Engineer: The target is a retrotransposon gag domain-containing protein from Dendrobium catenatum, possibly just one domain of it: MFRDWYVPMTARRSMQDKFNRLVQGDGTIIEYEAEFTMLSRYASHLIPNTEEKFHRFLCGLRDSIRQPLVPLGIKDYSTLVERA

The starting binder is a nanobody, numbered sequentially rather than by an antibody scheme: QVQLQESGGGLVQTGGSLRLSCKASGRTSDILATAWSRQAPGKQREFVASIYHSLGLTYYSGSVKGRFTVSRDNAKETVYLQMNDLKPEDSAVYYCAAVARTVDGGDESAPVYWGRGTQVTVSS

Structure prediction before any mutation:
């Protein structure tokens, strides 16, 4: 009983940390989407609305996918990424 | 390939509502995201709203946030733009665009497909 309480809370913080570091990297779009979906449920307090969630998702995409999404409303993000 | 067709445009009074549809056909399972843009005469095309399909994530331009809602009906292969509290400044041709993934193993950049547009006119 006591150990069950600690394990869920400890695992939740670990998942939040993973979410903060999540990027697509060399993975496929399908793999990234799946991992983002899974981890984001632990980060609802860190991404309080759909707009911030969308922005965070786009920030982790590979450039080859993110660049064509510019016409879809990531104008400011795409400008920031190009400066990097 | 993906083909897009907008519908639902028309004439409406200030304060009124319209619902635009963007129906996709072809390889619709390849679509990652759909966006609405608009262009008024003599102005550059501007972003309105977008939805990322698999996650249902939405984003809005500041000028329409709180008045417009983008949504998707996967069963009908259609993305909607519900436009409420319309203003004369919203008058434009509205276009939908879709970003699709490429054939597996593929391409460096995801392709973008555009519809032909639908006219929205908001009278004073």
């Amino acid at each position: 009983m006591f150990r069950d309480w600690y394990v869920p809370m400890t695992a939740r913080r670990s998942m939040q940390d993973k979410f903060n570091r999540l990027v697509q990297g060399d993975g496929t779009i399908i793999e990234y989407e799946a991992e983002f979906t899974m981890l984001s449920r632990y980060a609802s307090h860190l991404i309080p609305n759909t707009e911030e969630k969308f922005h965070r998702f786009l920030c982790g995409l590979r450039d080859s996918i993110r660049q064509p999404l510019v016409p879809l409303g990531i104008k400011d993000y795409s400008t920031l990424v190009e400066r990097a | 390939q993906v083909q897009l067709q907008e519908s639902g445009g028309g004439l409406v009074q200030t304060g009124g509502s319209l619902r635009l549809s963007c129906k996709a056909s072809g390889r619709t399972s390849d679509i990652l995201a759909t966006a609405w843009s608009r262009q008024a005469p003599g102005k550059q095309r501007e972003f309105v709203a977008s939805i990322y399909h698999s996650l249902g994530l939405t984003y809005y331009s500041g000028s329409v946030k709180g008045r417009f809602t983008v949504s998707r009906d996967n069963a009908k292969e259609t993305v909607y733009l519900q436009m409420n509290d319309l203003k004369p400044e919203d008058s434009a041709v509205y276009y939908c665009a879709a970003v699709a993934r490429t054939v597996d193993g593929g391409d460096e950049s995801a392709p973008v497909y555009w519809g032909r547009g639908t006219q929205v006119t908001v009278s004073s």

Where does it sit?

Analyst: On a mostly helical surface. In the binder's CDR2, Tyr52, Leu55, Leu57 and Tyr59 cover the patch around target Phe54 and Phe57, while Tyr52 and Ser54 hydrogen-bond to target Glu33. Binder Ala35, Phe47 and Val99 gather around target Leu72, and CDR3 reaches target Ser64. None of these binders has been made or tested; the structures and binding effects are all predictions.

Engineer: Would the Thr34 to Leu mutant be predicted to bind less well than the start?

Analyst: No, about as well, so the start remains the running best. Neither side chain at this CDR1 position keeps a contact with the target.

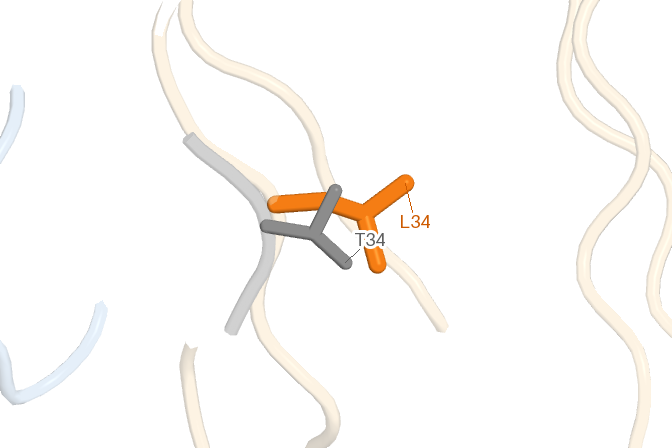
Thr34 to Leu, with the old side chain gray and the new one orange; target residues, blue in other close-ups, are too distant to draw. Here and below, any dashes link polar atoms that lie close in one sampled model; a bond that most other predictions lack is treated as absent in the text.

Engineer: With Ser109 to Met, would you predict a stronger or weaker binder?

Analyst: Stronger, and it becomes the running best. The CDR3 serine only grazes target Ser64, whereas methionine lies against Ser64, Gln67 and Pro68. Its longer, flexible side chain probably buries more surface. Binder Leu32 also picks up target Ile65.

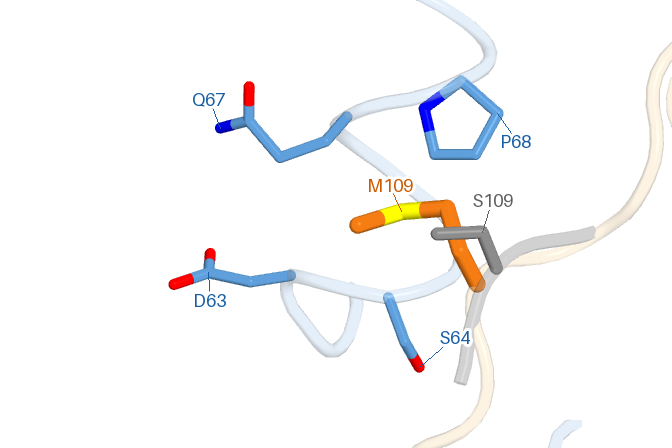
Ser109 to Met beside target Ser64, Gln67 and Pro68.

Engineer: Would you expect Val99 to Leu, Met109 to Tyr and Pro111 to Ser to loosen the hold?

Analyst: No, the predicted hold is about the same, and the edits are dropped. Leu99 keeps valine's contacts with target Pro68 and Leu69, Tyr109 keeps only target Ser64, and position 111 stays unengaged. New hydrogen bonds from binder Glu108 to target Gln24 and Ile29 may offset the lost packing.

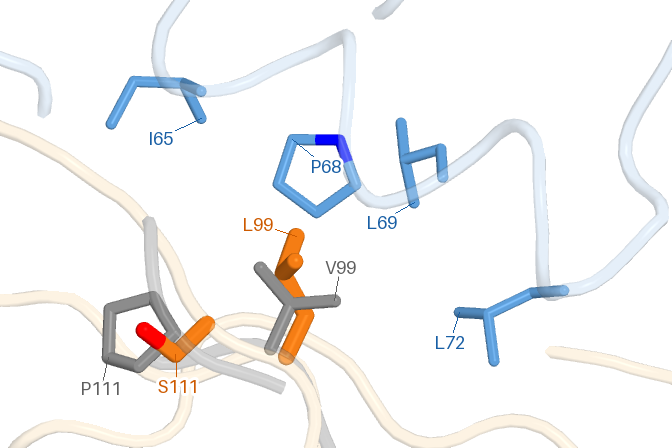
Val99 to Leu and Pro111 to Ser, with target Pro68, Leu69 and Leu72.

Engineer: Does Ser54 to Met with Gly106 to Trp retain, exceed or fall short of the running best's predicted binding?

Analyst: It falls far short, with no reliable placement on the target. Methionine cannot replace serine's hydroxyl bond to target Glu33, and tryptophan adds bulk where glycine skims target Arg62 and Ser64. Either could be responsible.

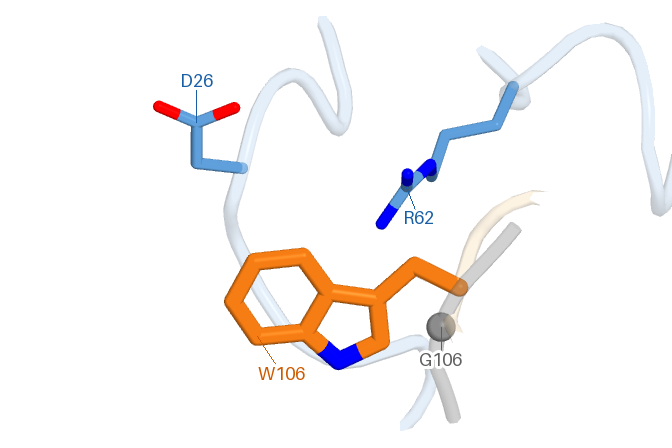
Gly106 to Trp near target Asp26 and Arg62.

Engineer: Quick check on Leu57 to Tyr, Val99 to Trp and Ala110 to Asn: gain, loss or wash?

Analyst: A large predicted loss. In the running best, Leu57 rests on target Thr50, Lys53, Phe54 and Phe57, Val99 meets target Pro68 and Leu69, and Ala110 shares a backbone hydrogen bond with target Ser64. All three grow, so crowding is plausible, but the mutant's position is uncertain.

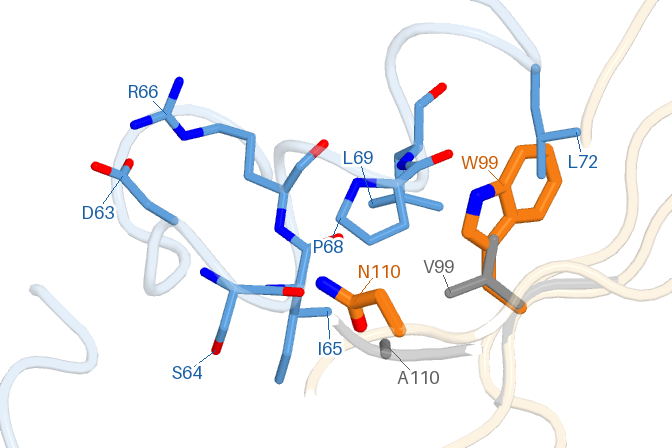
Val99 to Trp and Ala110 to Asn, overlaid on the earlier pose, with target Ser64, Pro68 and Leu69.

Engineer: Will the target be bound less tightly after Ser50 to Arg and Gly106 to Lys?

Analyst: Yes, far less tightly in the prediction. Ser50 sits just at target Phe54, and Gly106 near target Arg62. Long cationic side chains may suit neither an aromatic patch nor a positive neighbor, though no dependable structure confirms this.

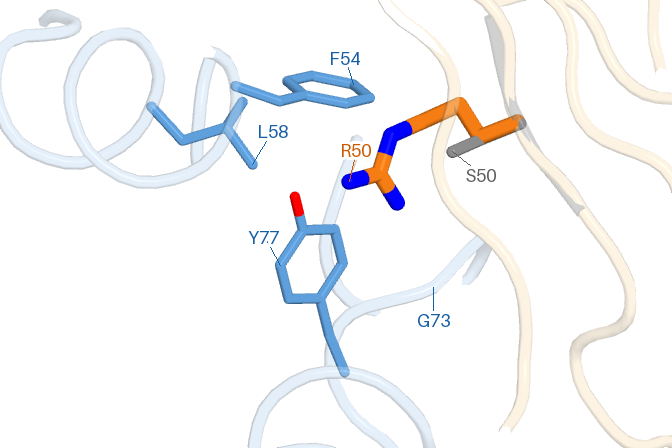
Ser50 to Arg, overlaid on the earlier pose, with target Phe54, Leu58 and Gly73.

Engineer: Would the Leu32 to Val mutant bind less well than the running best?

Analyst: Yes, it is predicted to bind less well. This CDR1 leucine spans target Ile29 and Ile65, while valine reaches only Ile29. Both are hydrophobic, so reach probably matters here.

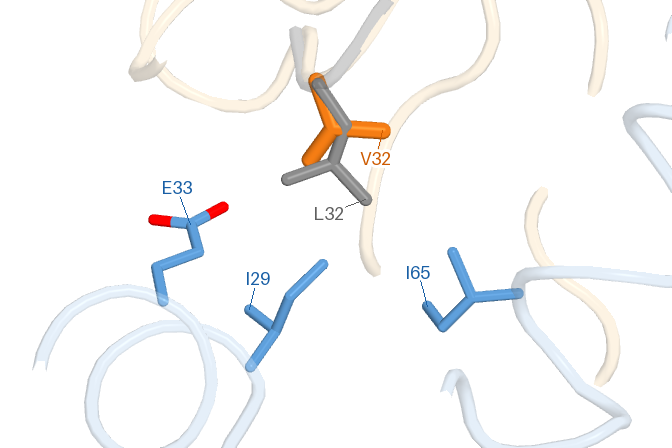
Leu32 to Val beside target Ile29, Glu33 and Ile65.

Engineer: Would Tyr59 to Phe, Gly106 to Asp and Ala110 to Trp make a stronger or weaker binder?

Analyst: Much weaker, by prediction, with its contacts unresolved. Tyr59, which lies on target Glu51 and Phe54, loses its hydroxyl, while two small CDR3 residues near target Ser64 gain charge or bulk. Their effects cannot be separated.

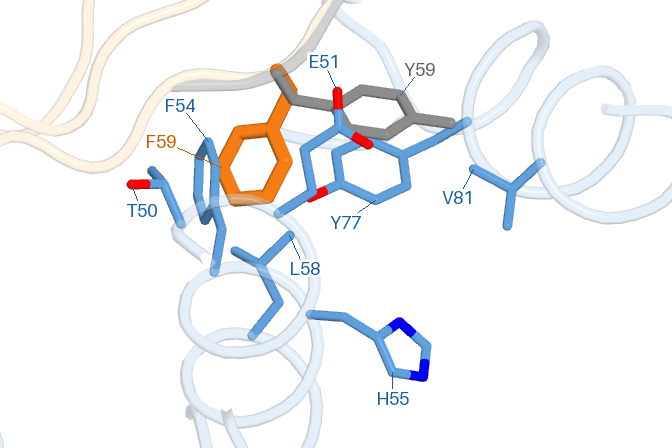
Tyr59 to Phe, overlaid on the earlier pose, with target Glu51, Phe54 and His55.

Engineer: Would you expect Leu55 to Val and Gly105 to Gln to loosen the hold?

Analyst: Yes, the modelled hold loosens, and the placement becomes unclear. Valine may not reach target Phe57 as leucine does, or replacing the glycine near target Arg62 may restrict CDR3.

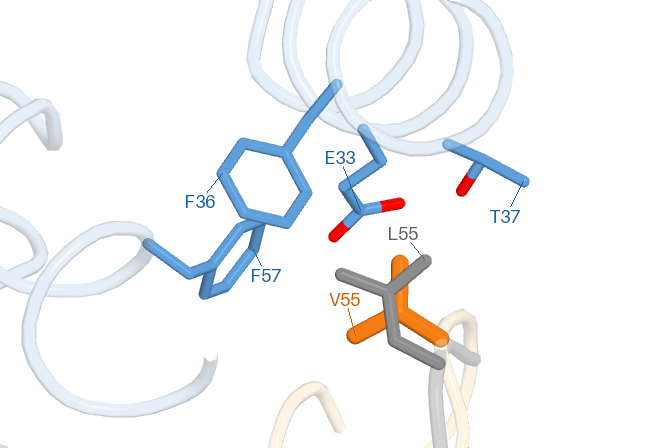
Leu55 to Val near target Glu33, Phe36 and Phe57.

Engineer: Does Met109 to Trp with Ala110 to Val retain, exceed or fall short of the running best?

Analyst: Its computed binding falls short. A rigid ring may not follow target Ser64, Gln67 and Pro68 as methionine does, and branched valine may disturb alanine's backbone bond to target Ser64. The new contacts are too uncertain to tell.

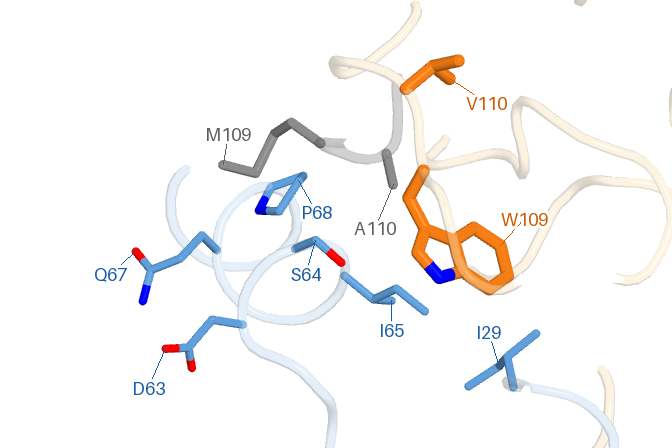
Met109 to Trp and Ala110 to Val, overlaid on the earlier pose, with target Ser64, Gln67 and Pro68.

Engineer: Met109 to Ser with Pro111 to Glu: gain, loss or wash?

Analyst: A predicted gain, and the new running best. Methionine's packing goes, but binder Glu108 now lies against target Thr28 and hydrogen-bonds to target Gln24 and the Ile29 backbone. With Ser109 restored, only Glu111 differs from the start, so it earns the credit. Like the proline, it has no lasting target contact; it may act by letting CDR3 settle differently.

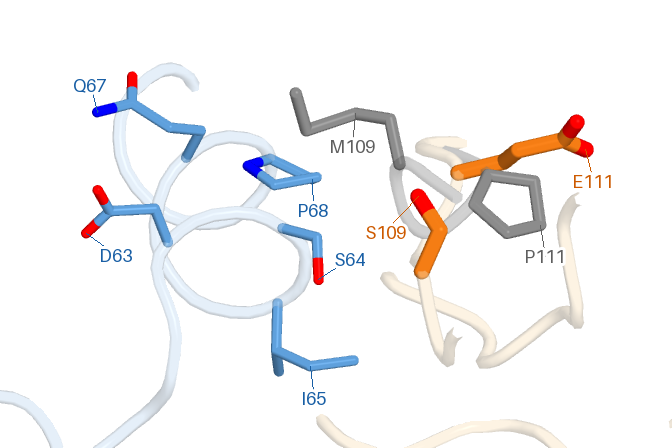
Met109 to Ser and Pro111 to Glu, with target Ser64, Ile65 and Pro68.

Engineer: Will the target be bound less tightly after Tyr52 to His and Glu108 to Ala?

Analyst: Yes, predicted binding is far weaker, and no clear arrangement emerges. Alanine cannot make Glu108's side-chain hydrogen bonds. Histidine may also be too short to copy Tyr52, which bonds to target Glu33 while covering Phe54 and Phe57.

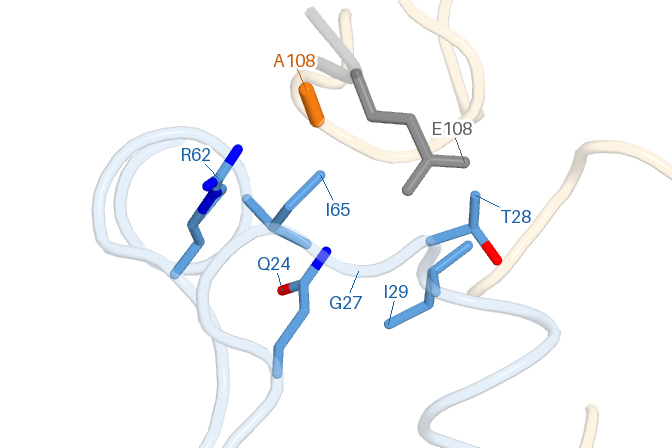
Glu108 to Ala near target Gln24, Thr28 and Ile29.

Engineer: Would a mutant with Ala33 to Met, Ala100 to Arg and Asp107 to Ser bind less well?

Analyst: No, it is predicted to bind far better and becomes the running best. Ala33 in CDR1 hardly reaches target Leu69, whereas methionine nestles against both Leu69 and Phe54. Position 100 has no stable contact either way, and Ser107 gives up aspartate's salt bridge to target Arg62. Filling hydrophobic space is an appealing explanation, but no mutant isolates it.

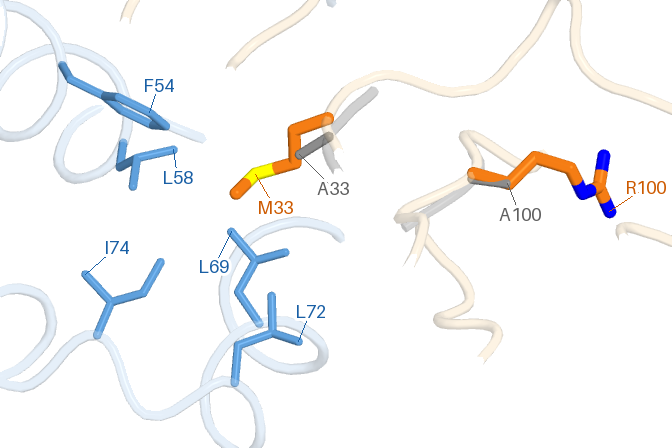
Ala33 to Met and Ala100 to Arg, with target Phe54, Leu58 and Leu69.

Engineer: With Ser107 to Lys, is the binder stronger or weaker?

Analyst: Neither; predicted binding is comparable, and serine stays. Both residues only brush target Arg62, which suggests room for a long side chain to point away.

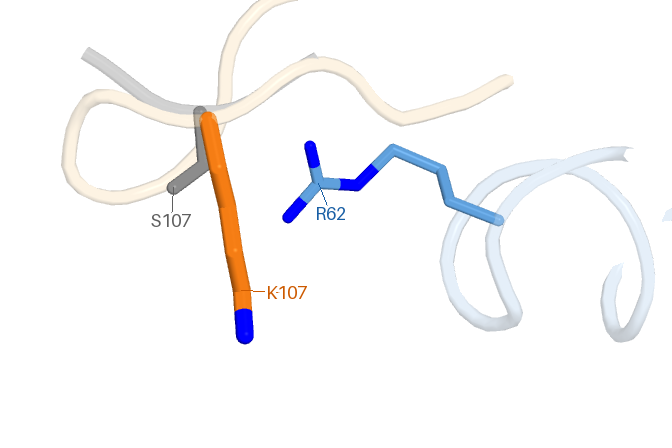
Ser107 to Lys near target Arg62.

Engineer: Would you expect Ser50 to Leu, Ile51 to Val and Tyr52 to Leu to loosen the hold?

Analyst: Yes, the predicted hold loosens. Position 50 still meets target Phe54, and position 51 stays out of contact. Leu52 keeps target Phe57 but loses Phe54 and the Glu33 hydrogen bond. That is a likely cost, which new backbone bonds at target Leu72 and Gly73 apparently do not repay.

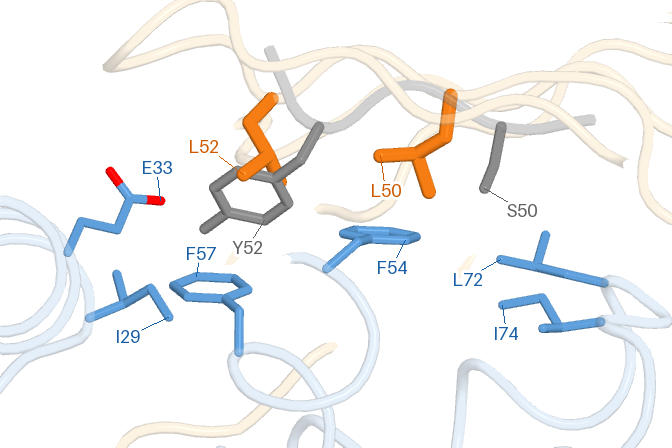
Tyr52 to Leu and Ser50 to Leu, with target Glu33, Phe54 and Phe57.

Engineer: Does Thr58 to Leu retain, exceed or fall short of the running best's binding?

Analyst: It is predicted to retain it, so threonine stays. This CDR2 residue is on the fringe of target Thr50, Glu51 and Phe54, and leucine merely grazes Thr50.

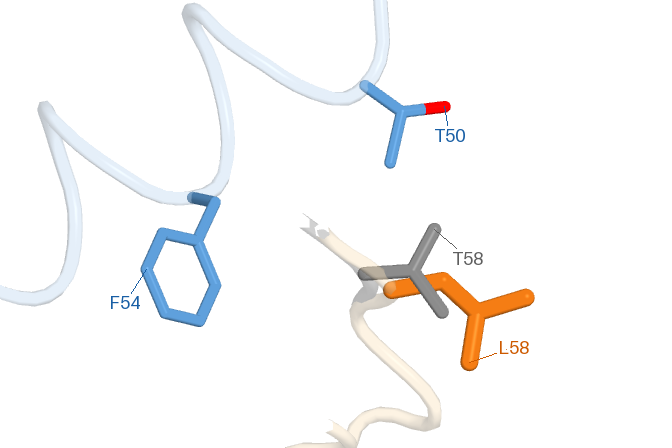
Thr58 to Leu near target Thr50 and Phe54.

Engineer: Tyr52 to Asn, Glu108 to Ile and Val112 to Ile: gain, loss or wash?

Analyst: A large computed loss, with no trustworthy structure. Asparagine removes the ring lying on target Phe54 and Phe57, and Ile108 has no polar group for target Gln24. The edit at Val112, on target Pro68, looks milder but cannot be ruled out.

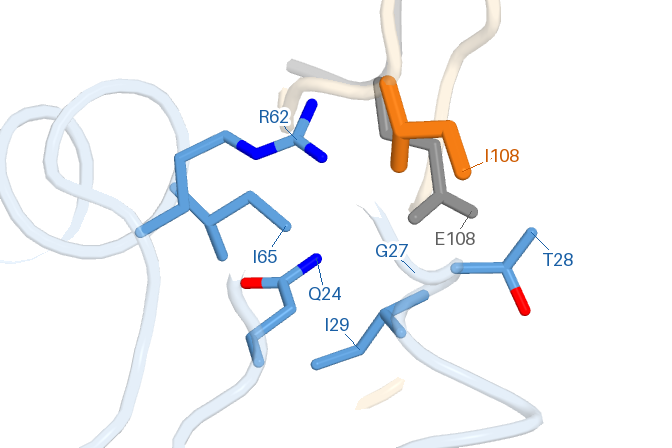
Glu108 to Ile near target Gln24, Thr28 and Ile29.

Engineer: Will the target be bound less tightly after Ser109 to Thr?

Analyst: No, about equally tightly by prediction, and serine stays. Both hydrogen-bond to the backbone of target Ser64; threonine's added packing there brings no evident benefit.

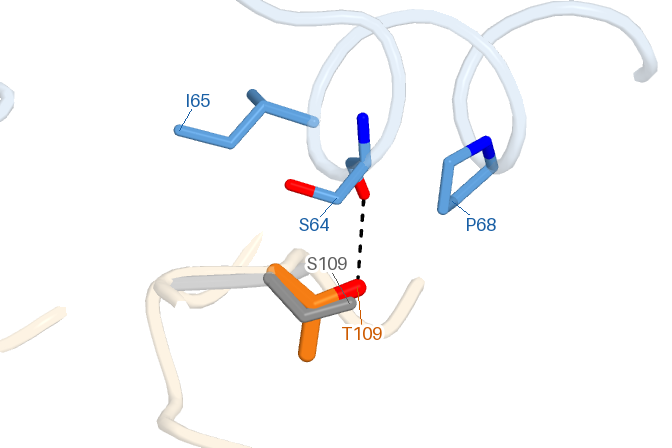
Ser109 to Thr beside target Ser64, Ile65 and Pro68.

Engineer: Would a mutant with Tyr59 to Gln, Ala97 to Met and Val112 to Met bind less well?

Analyst: Yes, it is predicted to bind less well. Gln59 keeps target Glu51 and Phe54 and adds bonds to the Gly73 and Ile74 backbones, and both methionines gain packing against target Leu72. However, binder Trp114 loses target Leu72, binder Phe47 loses target Ile74, and binder Ser109 loses its hydrogen bond. New contacts may be displacing better ones, but the contacts alone do not settle it.

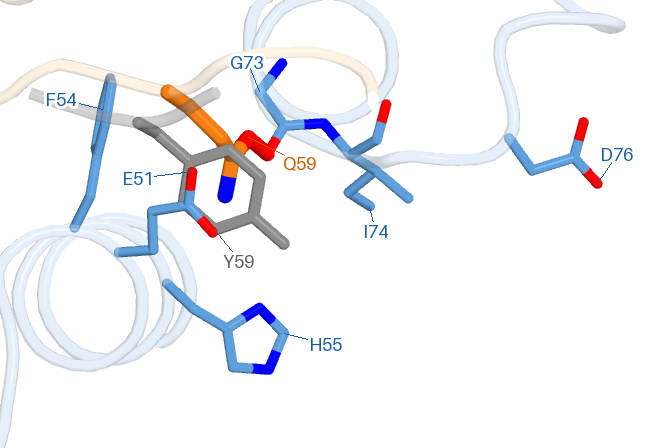
Tyr59 to Gln with target Glu51, Phe54, Gly73 and Ile74.

Engineer: Which design is best overall?

Analyst: The one carrying Ala33 to Met, Ala100 to Arg, Asp107 to Ser and Pro111 to Glu. It has a confidently modelled interface and is predicted to bind far better than the start: QVQLQESGGGLVQTGGSLRLSCKASGRTSDILMTAWSRQAPGKQREFVASIYHSLGLTYYSGSVKGRFTVSRDNAKETVYLQMNDLKPEDSAVYYCAAVRRTVDGGSESAEVYWGRGTQVTVSS

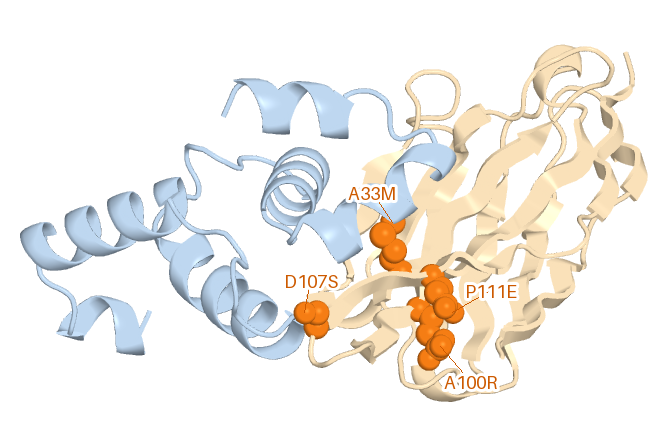
The final complex, with the target pale blue, the binder pale orange and side chains changed from the start as orange spheres.

Engineer: What does this target want from a binder?

Analyst: The predictions favor hydrophobic and aromatic cover over target Phe54, Phe57 and Leu69, supplied by binder Met33, Tyr52, Leu55, Leu57, Tyr59 and Val99, with leucine preferred to valine at binder position 32. They also favor polar partners around that patch: hydroxyls at binder 52 and 54 for target Glu33, Glu108 for target Gln24 and the Ile29 backbone, and serine or threonine at binder 109 for target Ser64. Glutamate is favored over proline at binder 111, probably through loop shape.

They disfavor mutants that replace binder Tyr52 or Glu108, or enlarge binder Ser50, Gly106 or Ala110, although each of those warnings comes from edits made in combination.